# Nanobody contacts on a Legionella ankyrin repeat protein

The target is an ankyrin repeat protein from Legionella; the sequence shown may be one domain of it.

Target sequence: MYTRARFGKELKERVSFQEDIRKIAAWAHEVYIEGSPDQDVEFLRILLILNKMEDGPEFSICFKRLNEIADDLIAGKRNINMDY

Starting nanobody: QVQLAETGGGLVQPGGARTLSCAASESISRFILIGWYRQAPGKPRELVAEIITSGSSRYGDSLKGRFTISRDNAANTVNLQMNNLAPEDTALYYCNAFSRGGGRVYEYWGQGTQVTVSS

Backbone model:
């Protein structure tokens, strides 16, 4: 089961390798399938937004922004800005 | 094509109450996540409330306690009950939803309904 912090650490690693955005999106889908705690509605929204990056370049979030999102997840920040 | 339609906006006096409804062109049971955002002029869009299929919900930082989100499966709407309204609640309120199908994530926005709180 993925926590926010674990997801954030793995996201940061994938960003550091400049992993293909579509692969990062597919991984977010796999995390969504595996499930997260029901109480974490925000994490569910984050996973859906990241998964949507697979759908086209207009949904892509740049690596700089993805790294910031990862840091916020690791830090346990609430109401993370997902505007891109 | 899925469409979301907001109703219930309008002019309200400070301290008043109002219920907004988001109707969907498909069953709301098909949405993973559905909720409300608002945007006042010159400000960024902000979360008001959202709810998932299990009934778990979350609220914007300063709004919890005055606002309540609920699902009405019989009416096929997601409703936002707003109480003790103040001028700072004046904004365009948008319905937002996510669904999945065919391995893809779909996001939908309504056109918005204006709520104006004035004396």
């Amino acid at each position: 089961m993925y926590t926010r912090a674990r997801f954030g650490k793995e996201l940061k690693e994938r960003v550091s390798f400049q992993e293909d955005i579509r692969k990062i999106a597919a991984w977010a889908h796999e995390v969504y399938i595996e499930g997260s705690p029901d109480q974490d509605v925000e994490f569910l929204r984050i996973l859906l937004i990241l998964n949507k990056m697979e759908d086209g370049p207009e949904f892509s979030i740049c690596f700089k922004r993805l790294n910031e999102i990862a840091d916020d997840l690791i830090a346990g920040k609430r109401n993370i800005n997902m505007d891109y | 094509q899925v469409q979301l339609a907001e109703t219930g906006g309008g002019l309200v006096q400070p301290g008043g109450a109002r219920t907004l409804s988001c109707a969907a062109s498909e069953s709301i049971s098909r949405f993973i996540l559905i909720g409300w955002y608002r945007q006042a002029p010159g400000k960024p869009r902000e979360l008001v409330a959202e709810i998932i299929t299990s009934g778990s919900s979350r609220y914007g930082d300063s709004l919890k306690g005055r606002f309540t989100i609920s699902r009405d499966n019989a009416a096929n709407t997601v409703n936002l009950q707003m109480n003790n309204l103040a001028p700072e609640d004046t904004a365009l309120y948008y319905c937002n939803a996510f669904s999945r199908g065919g391995g893809r994530v779909y996001e939908y926005w309504g056109q918005g309904t204006q709520v104006t709180v004035s004396s």

Nothing here was measured in a lab: the structures are computed, and each effect was called from how a structure prediction model scored the interface. Residues are numbered sequentially along each chain, not by an antibody scheme.

## Three loops against the helices

Trial 1 combined I32L in CDR1, S57D in CDR2 and E107Y in CDR3. Carrying all three, the binder was predicted to form a much weaker interaction with the target than the starting design, which stayed the current lead. Binder I32 had packed against the target's Y32, L44 and L48, S57 sat loosely near V41, and E107 paired its negative charge with the target's R45 and K52. The model found no reliable placement for the new version. Losing E107's charge may have hurt, since tyrosine can't form those salt bridges, but the three changes can't be separated.

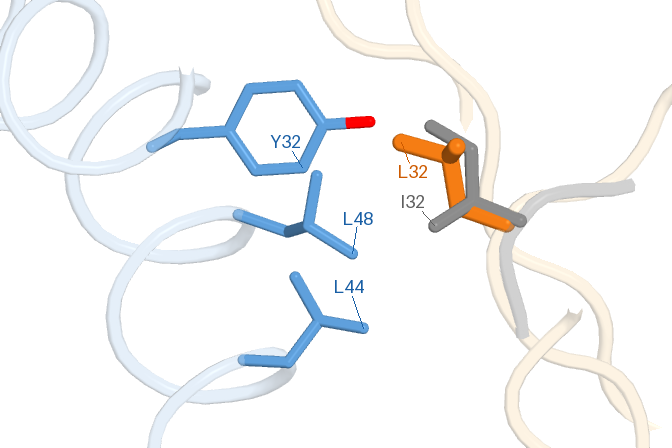
Close-up of I32L laid onto the earlier design's pose, with the old side chain in gray, the new one in orange and the target's Y32, L44 and L48 in blue. These views use one predicted model apiece and draw its polar contacts as dashes; some don't hold up in repeat predictions, and the text doesn't count them.

Trial 2 put L33I (CDR1), S56H (CDR2) and V105G (CDR3) into the same lead. Bottom line on L33I, S56H and V105G: much poorer predicted binding. L33 had covered the target's R45 and L48, S56 made only light contact around D38, Q39 and V41, and V105 packed on L48, N51 and K52. None of these contacts could be trusted afterwards. A plausible contributor is V105G, because glycine has no side chain to pack with.

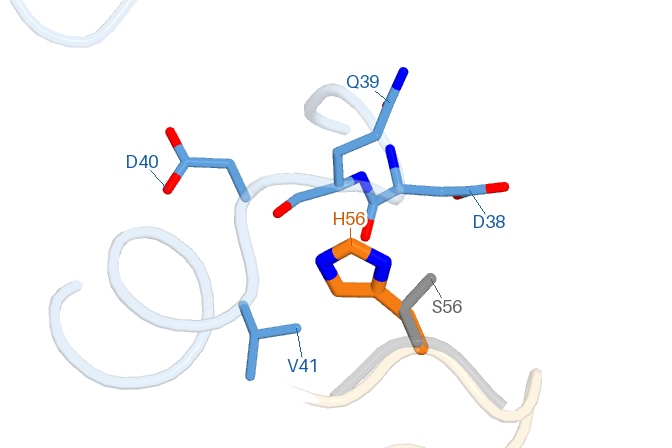
Close-up of S56H laid onto the earlier design's pose, near the target's D38, Q39, D40 and V41.

Trial 3 tested I52T in CDR2 with F98I and R100S in CDR3. Introduced into the binder, this trio gave a predicted affinity that was badly compromised. I52 had packed on the target's V41 and L44, and F98 on R45, L48 and I49. R100 had hydrogen-bonded to H29 and N51 while lying against H29 and Y32. The model lost its grip on the binding mode. All three replacements are smaller than the originals, so lost contact surface is a reasonable inference, with no way to rank the three.

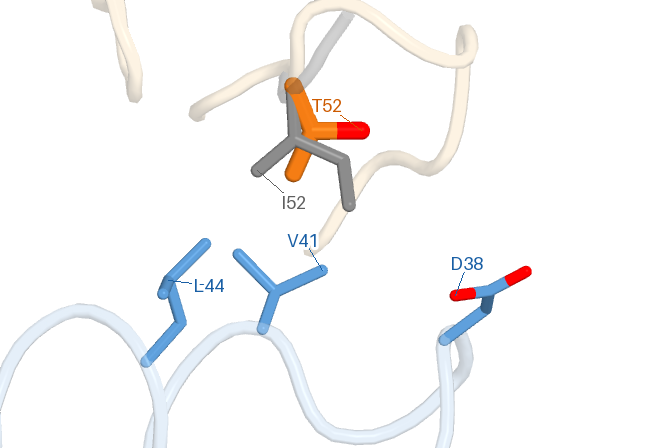
Close-up of I52T laid onto the earlier design's pose, with the target's D38, V41 and L44.

## Position 58 and its surroundings

Trial 4 brought together R58K in CDR2 and N96Q and F98Q in CDR3. Carrying them, the binder was predicted to interact far more weakly than the current lead. R58 had packed on the target's V41 and E42 and hydrogen-bonded to N79, though its positive charge also sat close to the target's R45. N96 had hydrogen-bonded to R45, and F98 covered R45, L48 and I49. No dependable pose came back. Putting a polar glutamine where F98 met L48 and I49 probably didn't help.

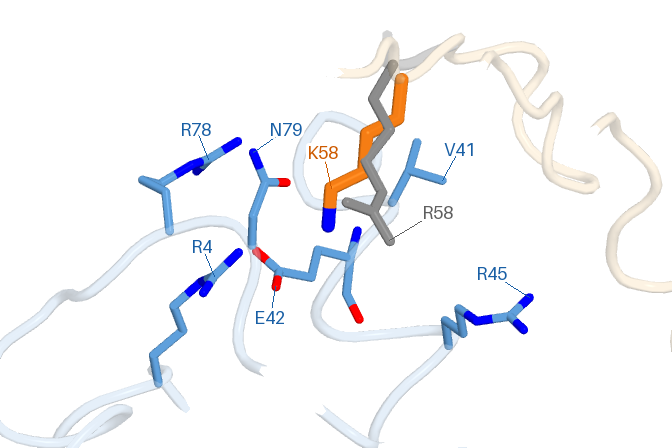
Close-up of R58K laid onto the earlier design's pose, with the target's R4, V41, E42, R45, R78 and N79.

Trial 5 used R58K again, this time with I32E and L33I in CDR1. Bottom line on I32E, L33I and R58K: improved predicted binding, so this became the current lead. E32 now hydrogen-bonded to the target's Y32 while still packing on Y32 and L48, and I33 reached L44 as well as R45 and L48. K58 kept its packing on V41 and E42 but lost the hydrogen bond to N79. Elsewhere, E50 gained packing on R45, while Y37, I52 and N96 each gave up a contact. The new polar contact at position 32 may have helped, but the trial can't assign credit, and both L33I and R58K had already appeared in losing sets.

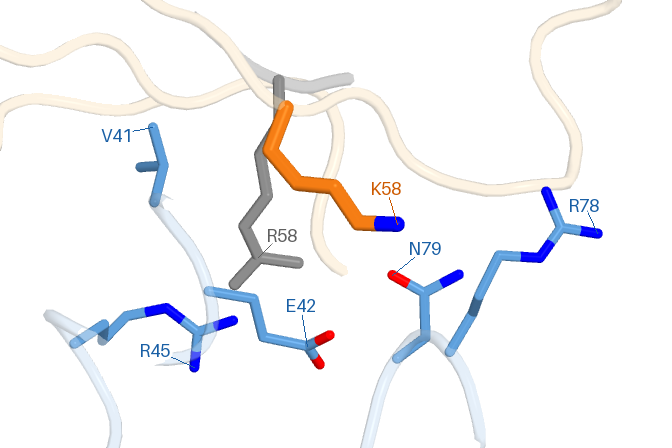
Close-up of R58K with the target's V41, E42, R45, R78 and N79.

## The CDR3 patch

Trial 6 combined S57G in CDR2 with F98Y and V105A in CDR3. Introduced into the binder, these mutations gave a predicted affinity that was severely compromised. S57 had only a loose contact with the target's V41, so the more substantial contacts at stake were F98 on R45, L48 and I49, and V105 on L48, N51 and K52. The prediction no longer held the binder in a clear position. Alanine offers less nonpolar surface than valine, which may be part of it.

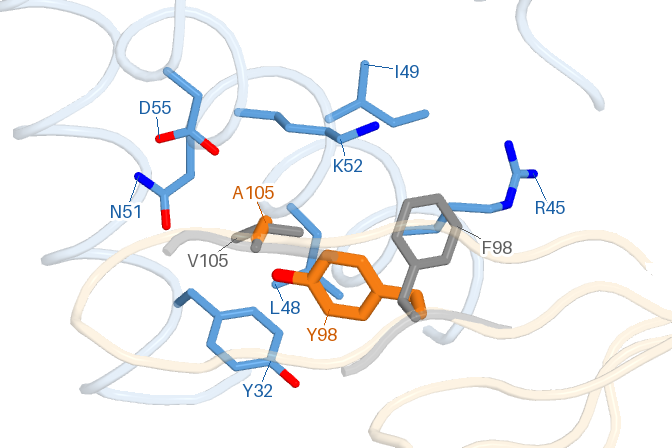
Close-up of F98Y and V105A laid onto the earlier design's pose, with the target's Y32, R45, L48, I49, N51, K52 and D55.

Trial 7 changed three CDR3 residues, F98V, R100V and R104S. Carrying them, the binder was predicted to bind much more weakly than the current lead. Before the change, F98 packed on the target's R45, L48 and I49, R100 on Y32 and L48, and R104 on D55. The variant's pose was too uncertain to read. Two positive charges and an aromatic ring went at once, a likely but unresolved mix of causes.

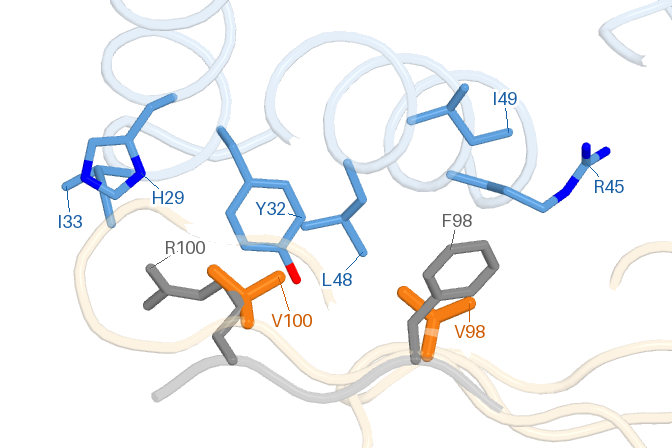
Close-up of R100V and F98V laid onto the earlier design's pose, with the target's H29, Y32, I33, R45, L48 and I49.

## CDR1 at positions 32 and 33

Trial 8 made one mutation, E32W. Bottom line on E32W: far poorer predicted binding. E32 had hydrogen-bonded to the target's Y32 and packed on Y32 and L48, and with tryptophan there the model couldn't settle on a pose. With nothing else changed, the effect belongs to this swap. Tryptophan is much larger and lacks glutamate's negative charge, and either difference could matter.

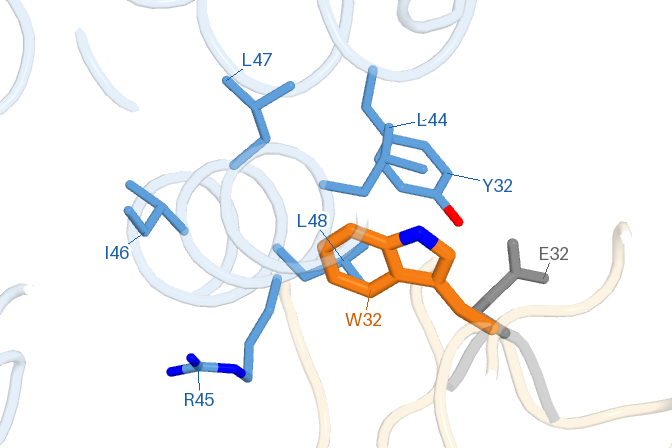
Close-up of E32W laid onto the earlier design's pose, with the target's Y32, L44, R45, I46, L47 and L48.

Trial 9 was also a single mutation, I33V. Introduced into the binder, it gave a predicted affinity that was heavily compromised. I33 had packed on the target's L44, R45 and L48, and no convincing placement survived the change. Valine is nonpolar too, just one carbon smaller, so some lost packing is expected. The old contacts don't explain why the drop was so large.

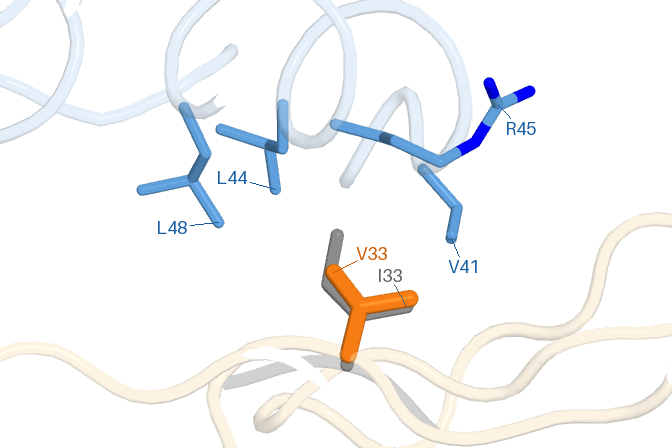
Close-up of I33V laid onto the earlier design's pose, with the target's V41, L44, R45 and L48.

Trial 10 returned to position 32 with E32M alone. Carrying E32M, the binder was predicted to interact much more weakly than the current lead. Again the starting point was E32, hydrogen-bonded to the target's Y32 and resting on Y32 and L48, and again the pose became unreliable. Methionine is closer to glutamate in size than tryptophan is, so losing the charged, polar end looks like the simpler explanation.

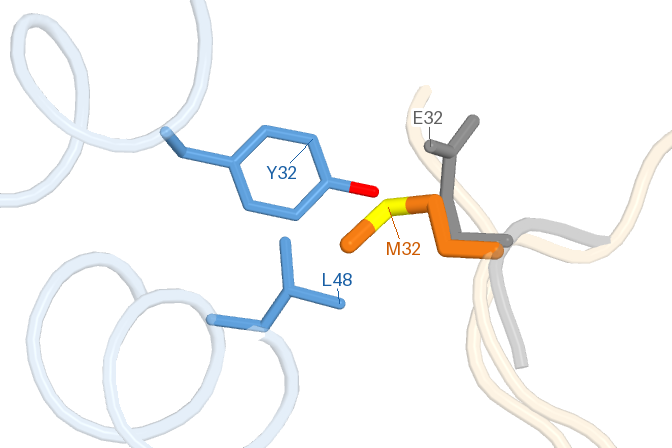
Close-up of E32M laid onto the earlier design's pose, with the target's Y32 and L48.

## Positions 98 and 100 in CDR3

Trial 11 grouped I33L (CDR1), I52T (CDR2) and R100F (CDR3). Bottom line on I33L, I52T and R100F: much poorer predicted binding. I33 had packed on the target's L44, R45 and L48, I52 on V41, and R100 on Y32 and L48. The model offered no firm arrangement for the replacements. Threonine is more polar than isoleucine and suits V41 less well, but the other two changes may matter just as much.

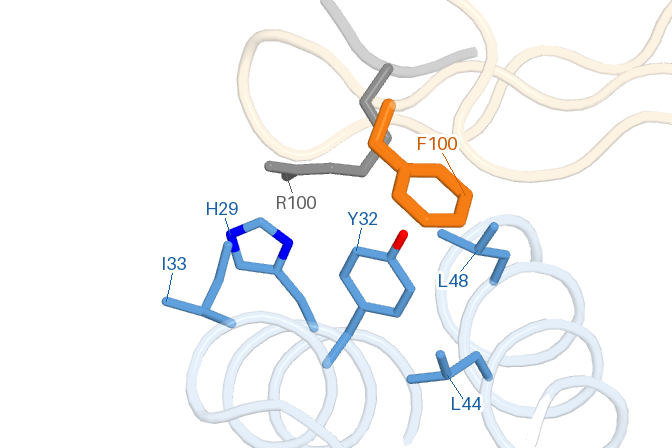
Close-up of R100F laid onto the earlier design's pose, with the target's H29, Y32, I33, L44 and L48.

Trial 12 combined E50K in CDR2 with F98Y and V105I in CDR3. Introduced into the binder, the set gave a predicted affinity that was strongly compromised. E50 had packed on the target's V41 and R45 and formed a salt bridge with R45. F98 covered R45, L48 and I49, and V105 covered L48, N51 and K52. The binding mode could not be pinned down. E50K is the likeliest problem, since it sets a positive charge against the target's positive R45, though the trial doesn't isolate it.

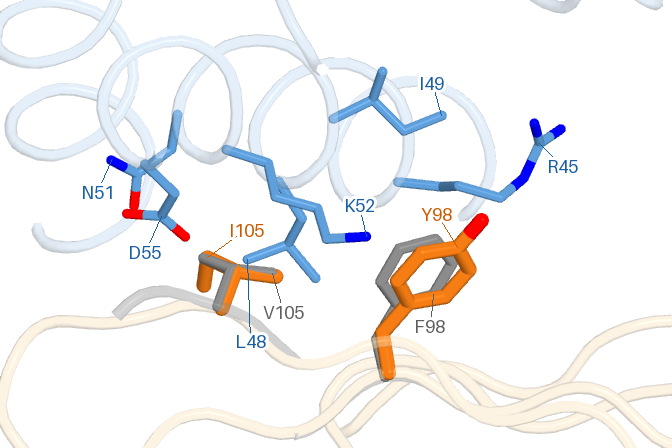
Close-up of V105I and F98Y laid onto the earlier design's pose, with the target's R45, L48, I49, N51, K52 and D55.

Trial 13 made the single mutation F98W. Carrying F98W, the binder was predicted to form a stronger interaction than the current lead, and it took over that role. W98 still packed on the target's L48 and I49 but no longer on R45. Nearby, the backbone of V105 gained a hydrogen bond to K52, while E107 lost its salt bridge with K52. That tally is mixed and doesn't clearly explain the gain. Tryptophan's larger aromatic surface against L48 and I49 is a fair guess.

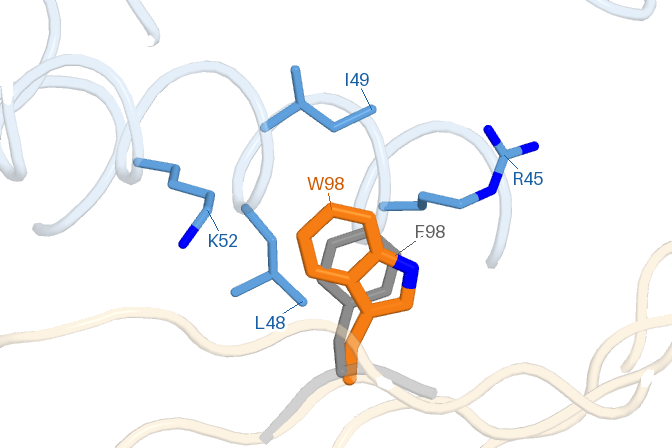
Close-up of F98W with the target's R45, L48, I49 and K52.

Trial 14 tested R100F by itself. Bottom line on R100F: far poorer predicted binding. R100 had packed on the target's Y32 and L48, which might seem a good setting for phenylalanine, yet the model could no longer place the binder with confidence. Arginine's positive charge is the obvious thing lost, and it may matter more than the packing contacts suggest.

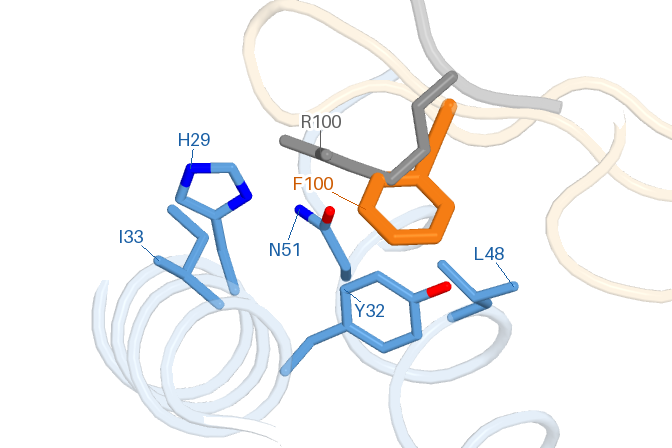
Close-up of R100F laid onto the earlier design's pose, with the target's H29, Y32, I33, L48 and N51.

## The CDR2 edge

Trial 15 changed three CDR2 residues, S56N, K58N and Y59F. Introduced into the binder, they gave an improved predicted affinity, and the result became the current lead. N56 replaced a loose contact with a side-chain hydrogen bond to the backbone of the target's Q39, plus packing on Q39. N58 gave up K58's packing on E42, but packed on V41 and hydrogen-bonded to N79. F59 gained a hydrogen bond to N79 through its own backbone, so its ring doesn't make that bond. Asparagine's polar amide suits this polar edge, though the three contributions remain unseparated.

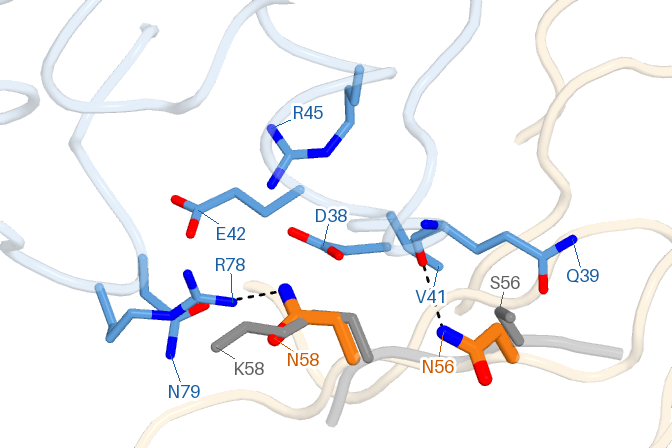
Close-up of K58N and S56N with the target's D38, Q39, V41, E42, R45, R78 and N79.

## CDR1 and CDR2 together

Trial 16 combined E32R and I33A in CDR1 with S54V in CDR2. Carrying them, the binder was predicted to interact far more weakly than the current lead. E32 had hydrogen-bonded to the target's Y32, I33 had packed on L44, R45 and L48, and S54 had hydrogen-bonded to Q39. No trustworthy pose remained. Valine's side chain can't hydrogen-bond as serine's does, so the Q39 contact was probably lost, alongside whatever the CDR1 changes cost.

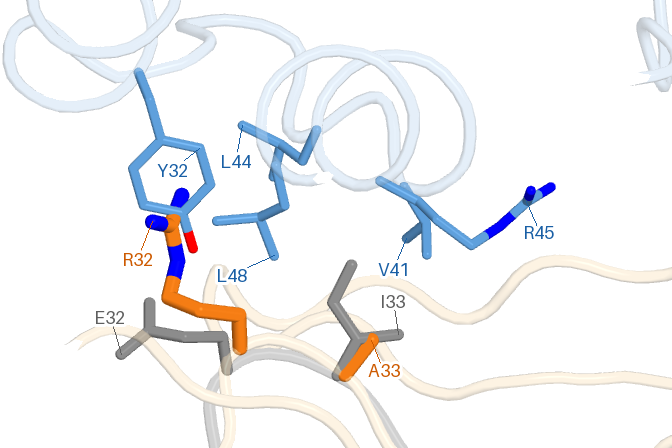
Close-up of E32R and I33A laid onto the earlier design's pose, with the target's Y32, V41, L44, R45 and L48.

Trial 17 kept E32R but paired it with E50D and S57T in CDR2. Bottom line on E32R, E50D and S57T: much poorer predicted binding. E32 had contacted the target's Y32 and L48, E50 had bridged to R45 and packed on V41, and S57 had barely met V41. The predicted placement fell apart. Aspartate keeps the negative charge but is shorter, so it may reach R45 less well; E32R reverses a charge at the same time.

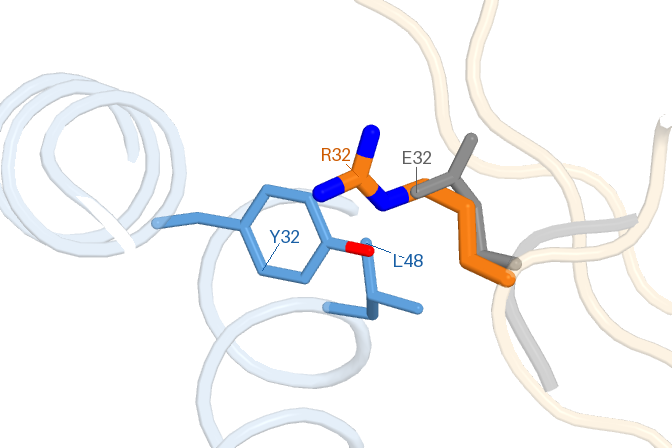
Close-up of E32R laid onto the earlier design's pose, with the target's Y32 and L48.

Trial 18 tried E50Y and F59N in CDR2 with V105Y in CDR3. Introduced into the binder, they gave a predicted affinity that was drastically compromised. Here the model did return a pose, but a different one. Y50 hydrogen-bonded to the backbone of the target's S36 and packed on Q39, V41 and L44, N59 had no steady contact, and Y105 packed only on I49. Gone were E50's salt bridge with R45, F59's backbone bond to N79 and V105's contacts with L48, N51, K52 and D55. Tyrosine can't replace glutamate's charge opposite R45, which may be one reason among several.

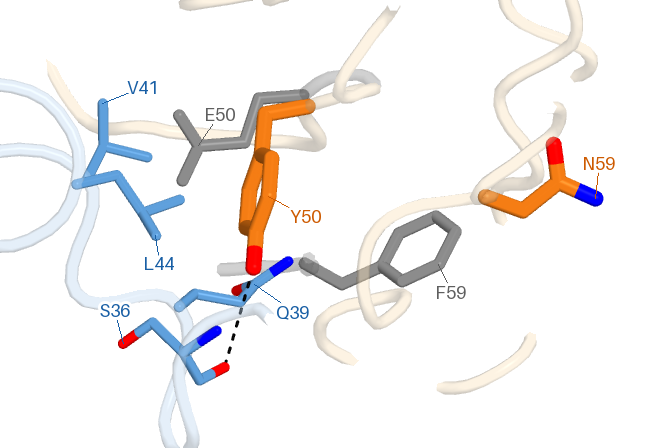
Close-up of E50Y and F59N, with the old binder laid onto the new pose, and the target's S36, Q39, V41 and L44.

## What this target wants from a binder

The best design overall was the one from trial 15, carrying I32E, L33I, S56N, R58N, Y59F and F98W relative to the start. Its interface was predicted with confidence and to be far stronger than the starting design's, but whether it really binds is unknown.

Final design: QVQLAETGGGLVQPGGARTLSCAASESISRFEIIGWYRQAPGKPRELVAEIITSGNSNFGDSLKGRFTISRDNAANTVNLQMNNLAPEDTALYYCNAWSRGGGRVYEYWGQGTQVTVSS

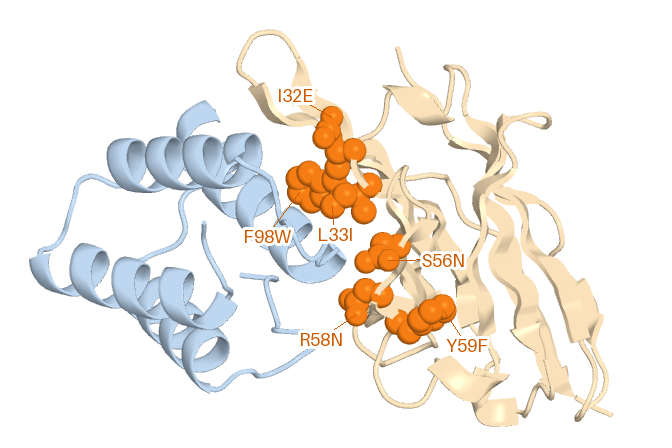
The whole final complex, with the target in pale blue, the binder in pale orange and the side chains that differ from the start as orange spheres.

In CDR1, the predictions favor glutamate at 32, beside the target's Y32 and L48. Tryptophan and methionine each failed there alone, and arginine failed twice in company. Position 33 favors isoleucine against L44, R45 and L48; even valine was costly.

In CDR2, keep a negative charge at 50 to face the target's R45. Lysine, aspartate and tyrosine all appeared in losing sets, so glutamate's length may matter too. A nonpolar residue at 52 suits V41, with threonine doubtful. Asparagine at 56 and 58 and phenylalanine at 59 worked as a group near Q39 and N79, so their separate value is open.

In CDR3, position 98 favors a large aromatic, tryptophan above all, over L48 and I49. Keep arginine at 100, where phenylalanine failed alone and serine and valine failed in combinations. Valine at 105 is the safer choice: glycine, alanine, isoleucine and tyrosine all sat in losing sets, though none was tested alone.